# Side-chain swaps in an antibody Fv against a Campylobacter winged helix-turn-helix protein

The target was a winged helix-turn-helix domain-containing protein from Campylobacter.

Target sequence: MLKSPIEVAKEVLERKKEALNPNKMYHIANEMGLTKELNLNGKTPWSSFAAMIYMDIKKIQIAFLK

Starting Fv, numbered sequentially along each chain: VH: QVQLQESGPGLVKPSETLSLTCTVSGGSISNGNYFWGWIRQPPGKGLEWIGSIYHTGSTKYNPSLKSRVTISVDTSKNQFSLKMNSMTAADTAVYYCAREPILVVGPGRVILLGMIDYWGQGTLVTVSS VL: QSALTQPPSVSGAPGQRVAISCTGSSAFNEEQMIAHWYQQLPRTAPKLLIYGDSIRSSGVPDRFSGSQSGTSASLVITGLQPEDEADYFCQSLDDDEDQPVFGTGTKVTVL

Here is the predicted structure of the unmutated complex.
């Protein structure tokens, strides 16, 4: 099953346990072999990863306030 | 709608300490989805980040200012504050408080978004004898 | 050392297109800068205009657009209007400590 950028971010942060920006997060996820689960096939997949996080900020924040 | 309002003296004598307070309304400073920051702008010049604080008291500071800056938070008053020691004429600026959204995905696990979504209106601080 | 350089000023007539570059120092390798943009109207506080390189903040007209390529970001204003006369700042996080770094600022003048 494909994973969302947030799901991949959670896995990275389970191991790195720090605050990370989306670009650093993508590159760490790539080193961990997690980026294949994102199905990002463009020239700049790190930009697509970051964009998806920023586009969904309001939806993500509402989910955390439950 | 969240609003940020700076308050404090507009005139500070050289070598004295600046003390500013930011009052947050329309939202809670204890909301863990935000850092709370201070930014300054000398007249006619660019923006300089001073530092930020999380509601638990954890801080980060601009290394060039760190030795003379303290940021604190009072969640019971919904306020955070800036103190800057040893003021000089070079510190004359408009001082802004700011809200910095983050994404918290677990204890100590944060995605840094890096932008400022709300600014106070700013308060001019002049350093003069 | 992280630095974000912008042209000091750009100008255009109403209806024209202007572009503002935001260039990271040589310490920014690869295409990994995430840029945010702020509009500062005269005698007012900055306002978030664009975040995450290209996402417009609420209420921002679509004649404002942002993009990023390499260590450089760009803000484009099409259909320039008199109310667009302002200072524009890019901003990112530095590579080392993820601390806010603002660009040098650009004054847009509408002729």
């Amino acid at each position: 099953m494909l994973k969302s950028p947030i799901e991949v971010a959670k896995e990275v942060l389970e191991r790195k346990k720090e605050a990370l920006n989306p670009n650093k997060m993508y590159h760490i996820a790539n080193e961990m072999g997690l980026t294949k689960e994102l199905n990002l096939n463009g020239k700049t997949p790190w930009s697509s990863f970051a964009a998806m996080i920023y586009m969904d900020i309001k939806k993500i924040q509402i989910a955390f306030l439950k | 709608q969240v609003q940020l309002q700076e308050s404090g003296p507009g005139l500070v004598k050289p070598s004295e300490t600046l003390s500013l307070t930011c009052t947050v309304s329309g939202g809670s400073i204890s909301n863990g989805n935000y850092f709370w920051g201070w930014i300054r702008q000398p007249p006619g010049k660019g923006l300089e980040w001073i530092g930020s604080i999380y509601h638990t008291g954890s801080t980060k500071y601009n290394p060039s200012l760190k030795s003379r800056v303290t940021i604190s938070v009072d969640t019971s008053k919904n306020q955070f504050s800036l103190k800057m020691n040893s003021m000089t004429a070079a510190d004359t600026a408009v001082y802004y408080c700011a809200r910095e959204p983050i994404l918290v995905v677990g204890p100590g696990r944060v995605i840094l978004l890096g932008m400022i979504d709300y600014w106070g209106q700013g308060t001019l601080v002049t350093v003069s004898s | 050392q992280s630095a974000l350089t912008q042209p000091p000023s750009v100008s255009g007539a109403p209806g024209q297109r202007v572009a503002i570059s935001c260039t990271g120092s040589s310490a920014f390798n690869e295409e990994q800068m995430i840029a945010h943009w702020y509009q500062q109207l005269p005698r007012t506080a900055p306002k978030l205009l664009i975040y995450g390189d290209s996402i417009r903040s609420s209420g921002v007209p679509d004649r404002f657009s942002g993009s990023q390529s390499g260590t450089s970001a760009s803000l484009v204003i099409t259909g320039l209007q008199p109310e667009d006369e302002a200072d524009y700042f890019c901003q990112s996080l530095d590579d080392d400590e993820d601390q806010p770094v603002f660009g040098t600022g650009t004054k847009v003048t509408v002729l």

None of these antibodies was made or assayed, so every structure and binding effect described here is a prediction.

## 1. Light I34T

Light I34T left predicted binding essentially unchanged. Isoleucine had rested against target P22, N23 and Y54. Threonine kept Y54, lost P22 and hydrogen-bonded to N23, suggesting an even trade of nonpolar contact for polar. The starting design remained the parent.

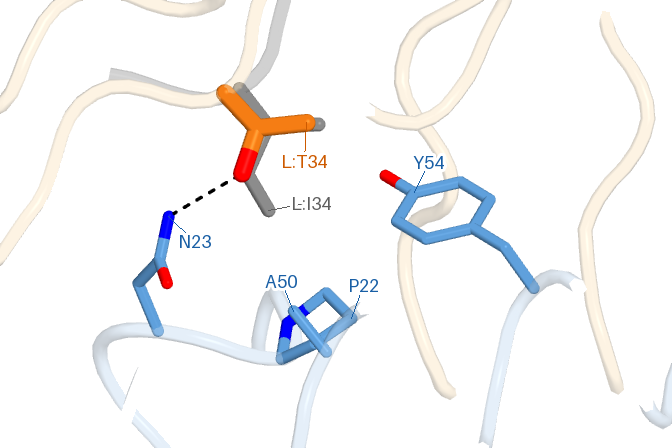
Light I34T near target P22, N23 and Y54, with the old side chain gray, the new one orange and target residues blue. Dashes in these pictures mark polar contacts in a single prediction; some don't hold up in repeat predictions, and the text doesn't count them.

## 2. Heavy L113H

The calculation strongly disfavored heavy L113H. Leucine had lain against target Y54 and I57, with a backbone hydrogen bond to Y54. The variant could not be placed reliably, but a polar ring is plausibly a poor match for this hydrophobic patch.

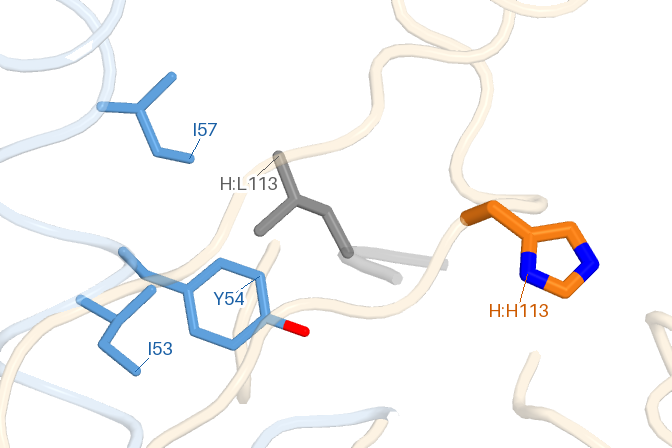
Heavy L113H laid onto the parent's pose, beside target I53, Y54 and I57.

## 3. Heavy M115L

Heavy M115L improved predicted binding, and this variant became the parent. Methionine had packed against target Y54, whereas leucine only grazed Y54 and I57. At target W46, light Q32 gained a hydrogen bond and light E31 lost its packing. These contacts do not clearly explain the gain, though the less flexible leucine may have steadied CDR-H3.

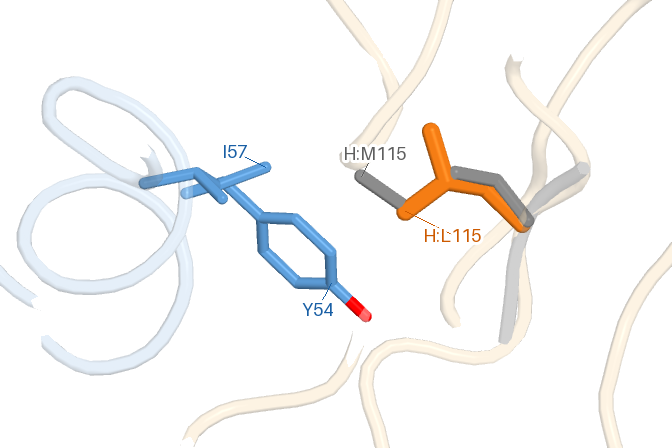
Heavy M115L with target Y54 and I57.

## 4. Light H36L

With light H36L, predicted binding was reduced. Histidine had touched target Y54, but leucine made no lasting contact. Light I34 also lost target P22, while light L93 gained target N21. The flat histidine ring probably fitted beside the tyrosine better than a branched side chain did.

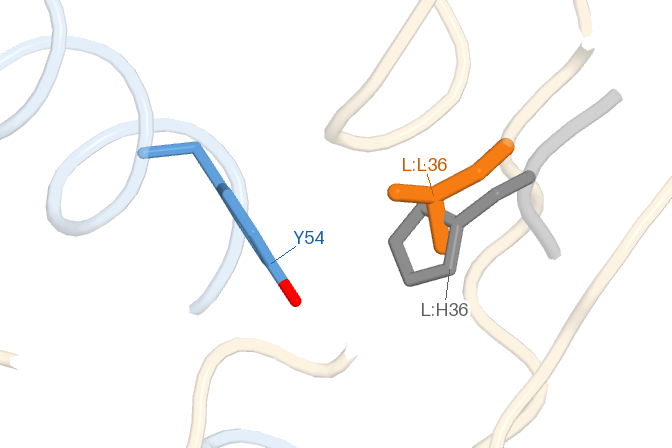
Light H36L with target Y54.

## 5. Heavy R109G

Heavy R109G sharply reduced predicted binding. Arginine had covered target L13, although its charge lay close to the similarly charged target K17. No dependable binding arrangement emerged for the variant. Glycine would relieve that repulsion, but it presumably sacrificed the packing and loosened CDR-H3.

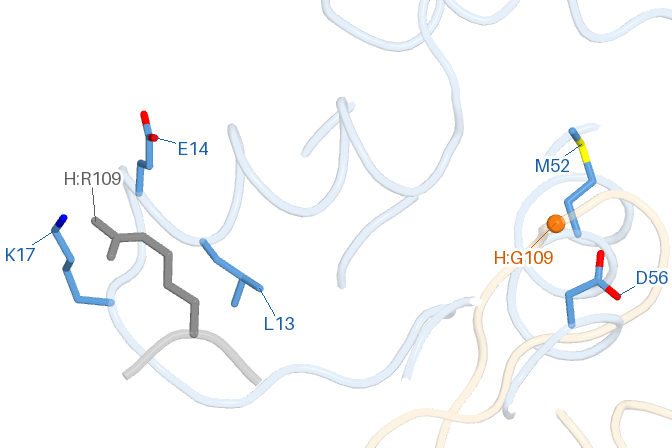
Heavy R109G superimposed on the parent's pose, near target L13, E14 and K17.

## 6. Light N29D/G52A

The double swap light N29D/G52A was disfavored by the calculation. In CDR-L1, aspartate lost the asparagine's faint contact with target H27. In CDR-L2, alanine pressed against target Y54, which glycine had only brushed. Neither swap was tried alone, so either could have caused the decline.

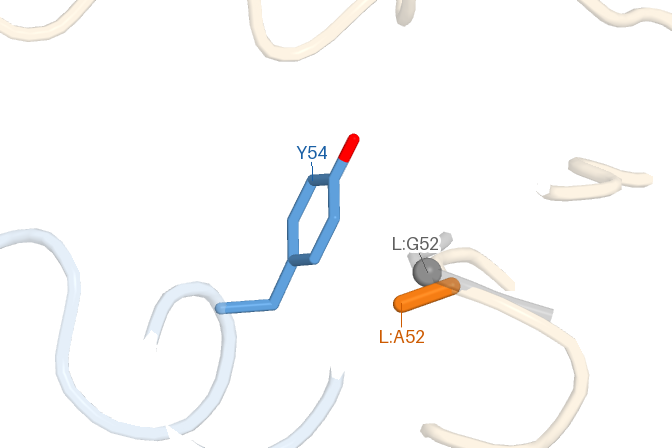
Light G52A with target Y54.

## 7. Heavy V104F

Predicted binding was about the same with heavy V104F, and the parent was kept. Both side chains merely skimmed target F64, but their neighbors shifted. Heavy L103 moved from target I57 to F64, heavy V105 moved from target K10 to L13, and heavy G108 gained a backbone hydrogen bond with target E18. The gains and losses apparently canceled.

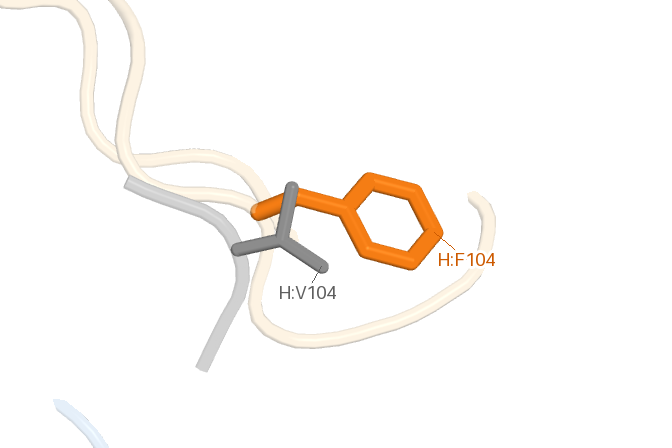
Heavy V104F, with no target residue close enough to be drawn.

## 8. Light Y51W

Light Y51W, a framework swap, was strongly disfavored by the calculation. Tryptophan kept the tyrosine's contacts with target Y54 and I57 and reached K58 and L65 as well. Light E30 engaged target W46 and light I34 reached target A50, while light Q32 lost its hydrogen bond to W46. The broader contact does not explain so large a loss; perhaps the bulkier ring strained the fit.

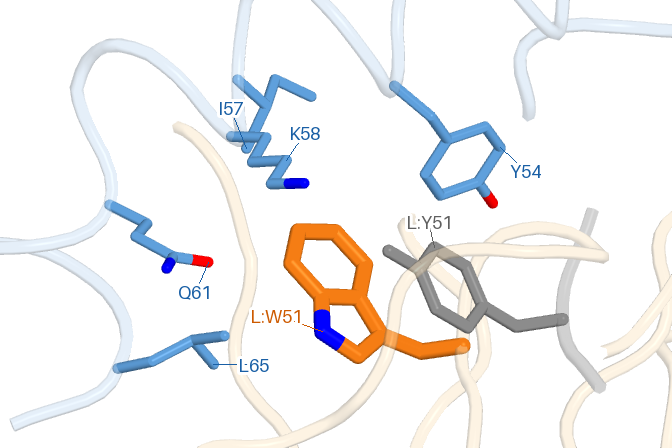
Light Y51W among target Y54, I57, K58 and L65.

## 9. Heavy R109L

The calculation favored heavy R109L, which joined heavy M115L in the parent. Leucine kept the contact with target L13, added packing against E14 and removed the positive charge beside K17. At target W46, light E31 took over from light Q32. Taken with the glycine variant, this suggested that the position benefited from nonpolar bulk without a positive charge.

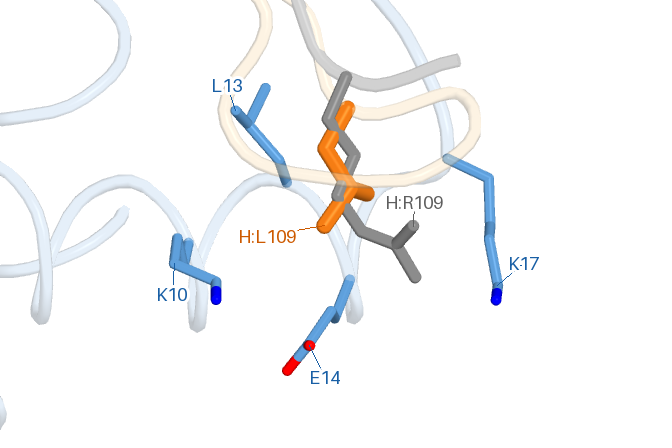
Heavy R109L with target K10, L13, E14 and K17.

## 10. Heavy V105L/light I34R

Heavy V105L/light I34R improved predicted binding, and both swaps were carried forward. Where valine had met target K10, heavy L105 spanned I6, K10, L13 and F64, and heavy L109 now also reached K10. Light R34 gave up target P22 but lay against N23, S47 and Y54, hydrogen-bonding to N23 and S47. Either better hydrophobic coverage or the new polar bonds could have helped; their contributions were not separated.

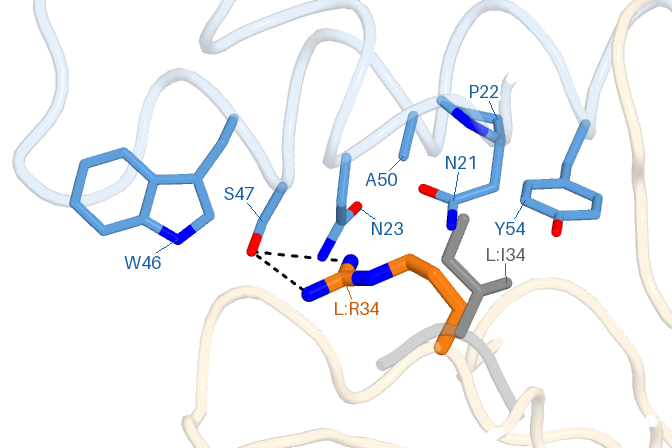
Light I34R near target P22, N23, S47 and Y54.

## 11. Heavy L112Y

Predicted binding was reduced by heavy L112Y. Tyrosine preserved the backbone hydrogen bond with target L20 but lost the leucine's packing along A19, L20 and N21. The rigid ring seemed unable to settle against this target loop, and a new contact between heavy L115 and target Y54 did not compensate.

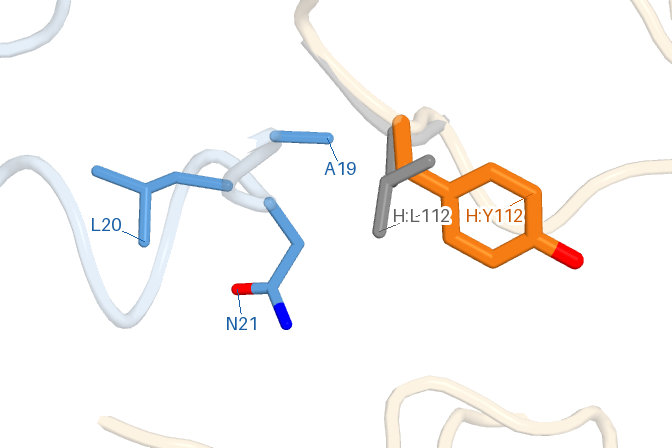
Heavy L112Y beside target A19, L20 and N21.

## 12. Heavy I111V

Heavy I111V was disfavored by the calculation. Valine still touched target P22 and M25, but heavy N33 lost its backbone hydrogen bond and packing with target Q61, and heavy L103 lost target I57. Removing a methyl group may have altered how the heavy-chain loops were seated.

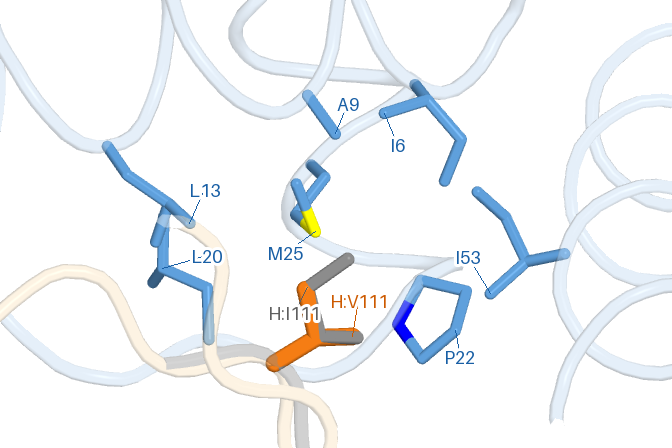
Heavy I111V near target A9, P22, M25 and I53.

## 13. Light I55F

Light I55F made no appreciable difference to predicted binding and was not retained. Phenylalanine kept the isoleucine's contacts with target Y54 and M55 and added A51. This CDR-L2 site appeared to accept a larger hydrophobic group without rewarding it.

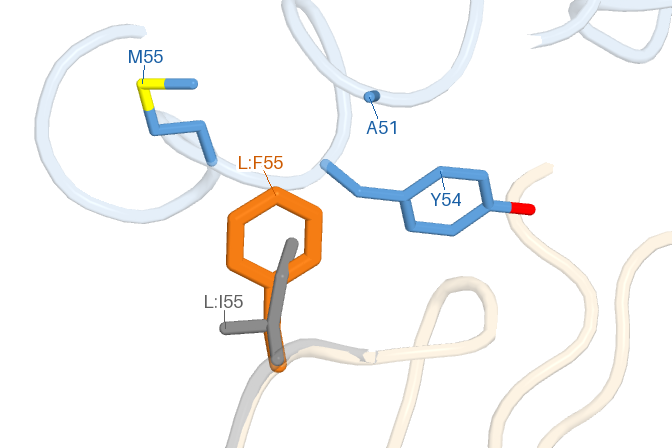
Light I55F with target A51, Y54 and M55.

## 14. Heavy V110I

With heavy V110I, predicted binding was effectively unchanged, so valine stayed. Both residues leaned on target A19 and made a backbone hydrogen bond with L20. The extra methyl group found no new partner.

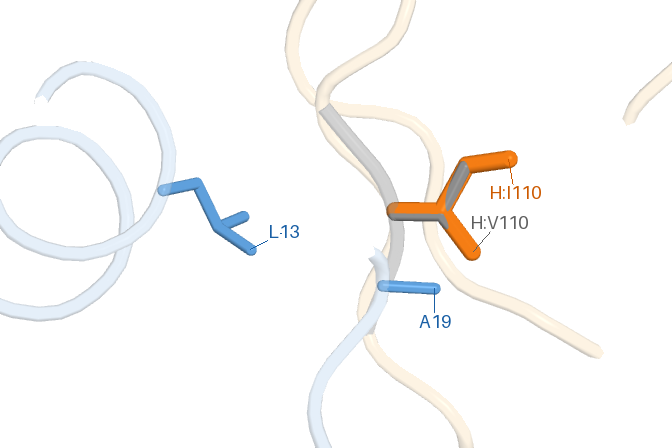
Heavy V110I with target L13 and A19.

## 15. Heavy L112I/light E31D

Heavy L112I/light E31D greatly reduced predicted binding. In the parent, heavy L112 had followed target A19, L20 and N21, while light E31 had rested on target W46 and hydrogen-bonded through its backbone to N23. The variant's placement was too uncertain to assign contacts. Isoleucine's branching near the backbone, aspartate's shorter reach or both could have been responsible.

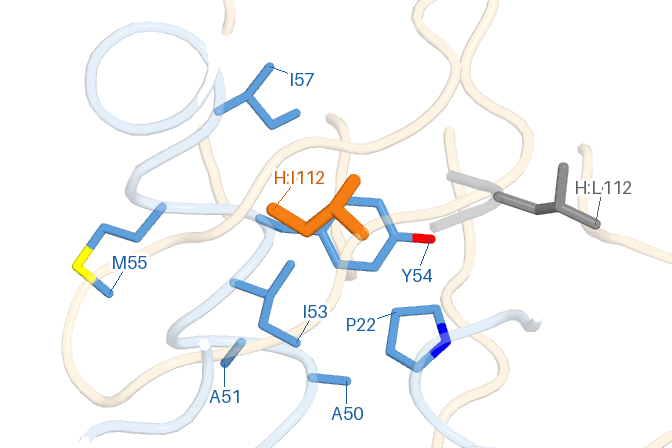
Heavy L112I laid onto the parent's pose, with target residues including P22, I53, Y54 and I57.

## 16. Heavy I111F

The calculation heavily disfavored heavy I111F. Phenylalanine retained target P22 and M25 and added A9, N21 and I53, but light R34 lost its packing against target N23. Since valine had also fared worse, the site probably had a narrow size preference, which the ring exceeded.

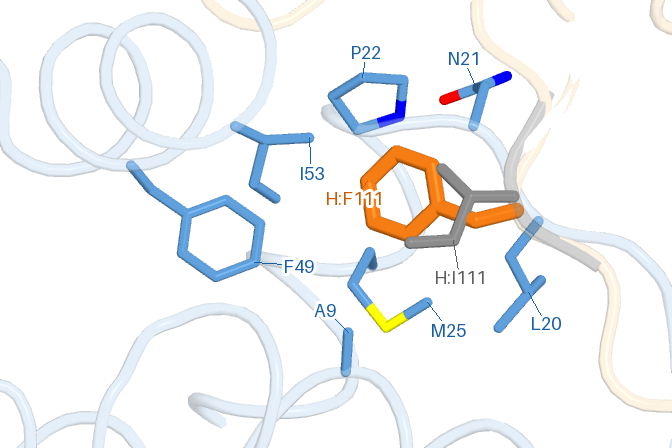
Heavy I111F among target A9, N21, P22, M25 and I53.

## 17. Heavy L109R

The reversion heavy L109R markedly reduced predicted binding. Arginine kept target L13 and formed a salt bridge with E14, but it lost the leucine's packing against K10 and E14 and returned a positive charge near K17. Those costs apparently outweighed the salt bridge.

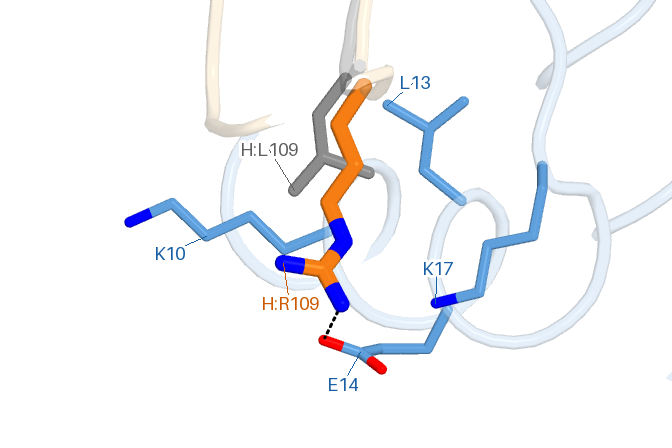
Heavy L109R with target K10, L13, E14 and K17.

## The final design and the target's preferences

The best design carried heavy V105L/R109L/M115L and light I34R. Its predicted binding was greatly improved over the start, and its interface was modeled with confidence.

Final sequences: VH: QVQLQESGPGLVKPSETLSLTCTVSGGSISNGNYFWGWIRQPPGKGLEWIGSIYHTGSTKYNPSLKSRVTISVDTSKNQFSLKMNSMTAADTAVYYCAREPILVLGPGLVILLGLIDYWGQGTLVTVSS VL: QSALTQPPSVSGAPGQRVAISCTGSSAFNEEQMRAHWYQQLPRTAPKLLIYGDSIRSSGVPDRFSGSQSGTSASLVITGLQPEDEADYFCQSLDDDEDQPVFGTGTKVTVL

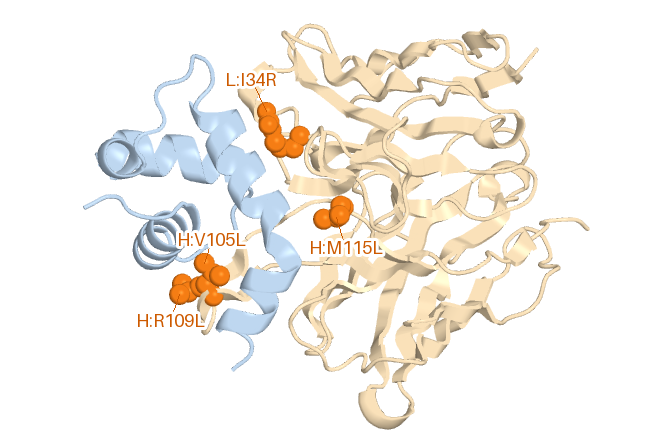
The final complex, with the target pale blue, the binder pale orange and side chains that differ from the start as orange spheres.

The predictions favored a CDR-H3 rich in medium-sized aliphatic side chains. Heavy L109 covered the target helix around L13, alongside heavy L105. Heavy V110 and L112 paired with the backbone of target L20, heavy I111 fitted against target P22 and M25, and heavy L113 met target Y54 and I57. Leucine was also preferred to methionine at heavy 115, despite little direct contact.

On the light chain, the favored design surrounded target Y54 with the rings of H36 and Y51 and a hydrophobic residue at 55. Polar side chains met polar partners: light R34, introduced only together with heavy L105, bonded to target N23 and S47, and light D98 bonded to target N21 and formed a salt bridge with K24.

The predictions argued against arginine or glycine at heavy 109, valine or phenylalanine at heavy 111, tyrosine at heavy 112, histidine at heavy 113, leucine at light 36 and tryptophan at light 51. Extra bulk was tolerated without benefit at heavy 104, heavy 110 and light 55. Matching each site's size and charge appeared to matter more than reaching additional target residues.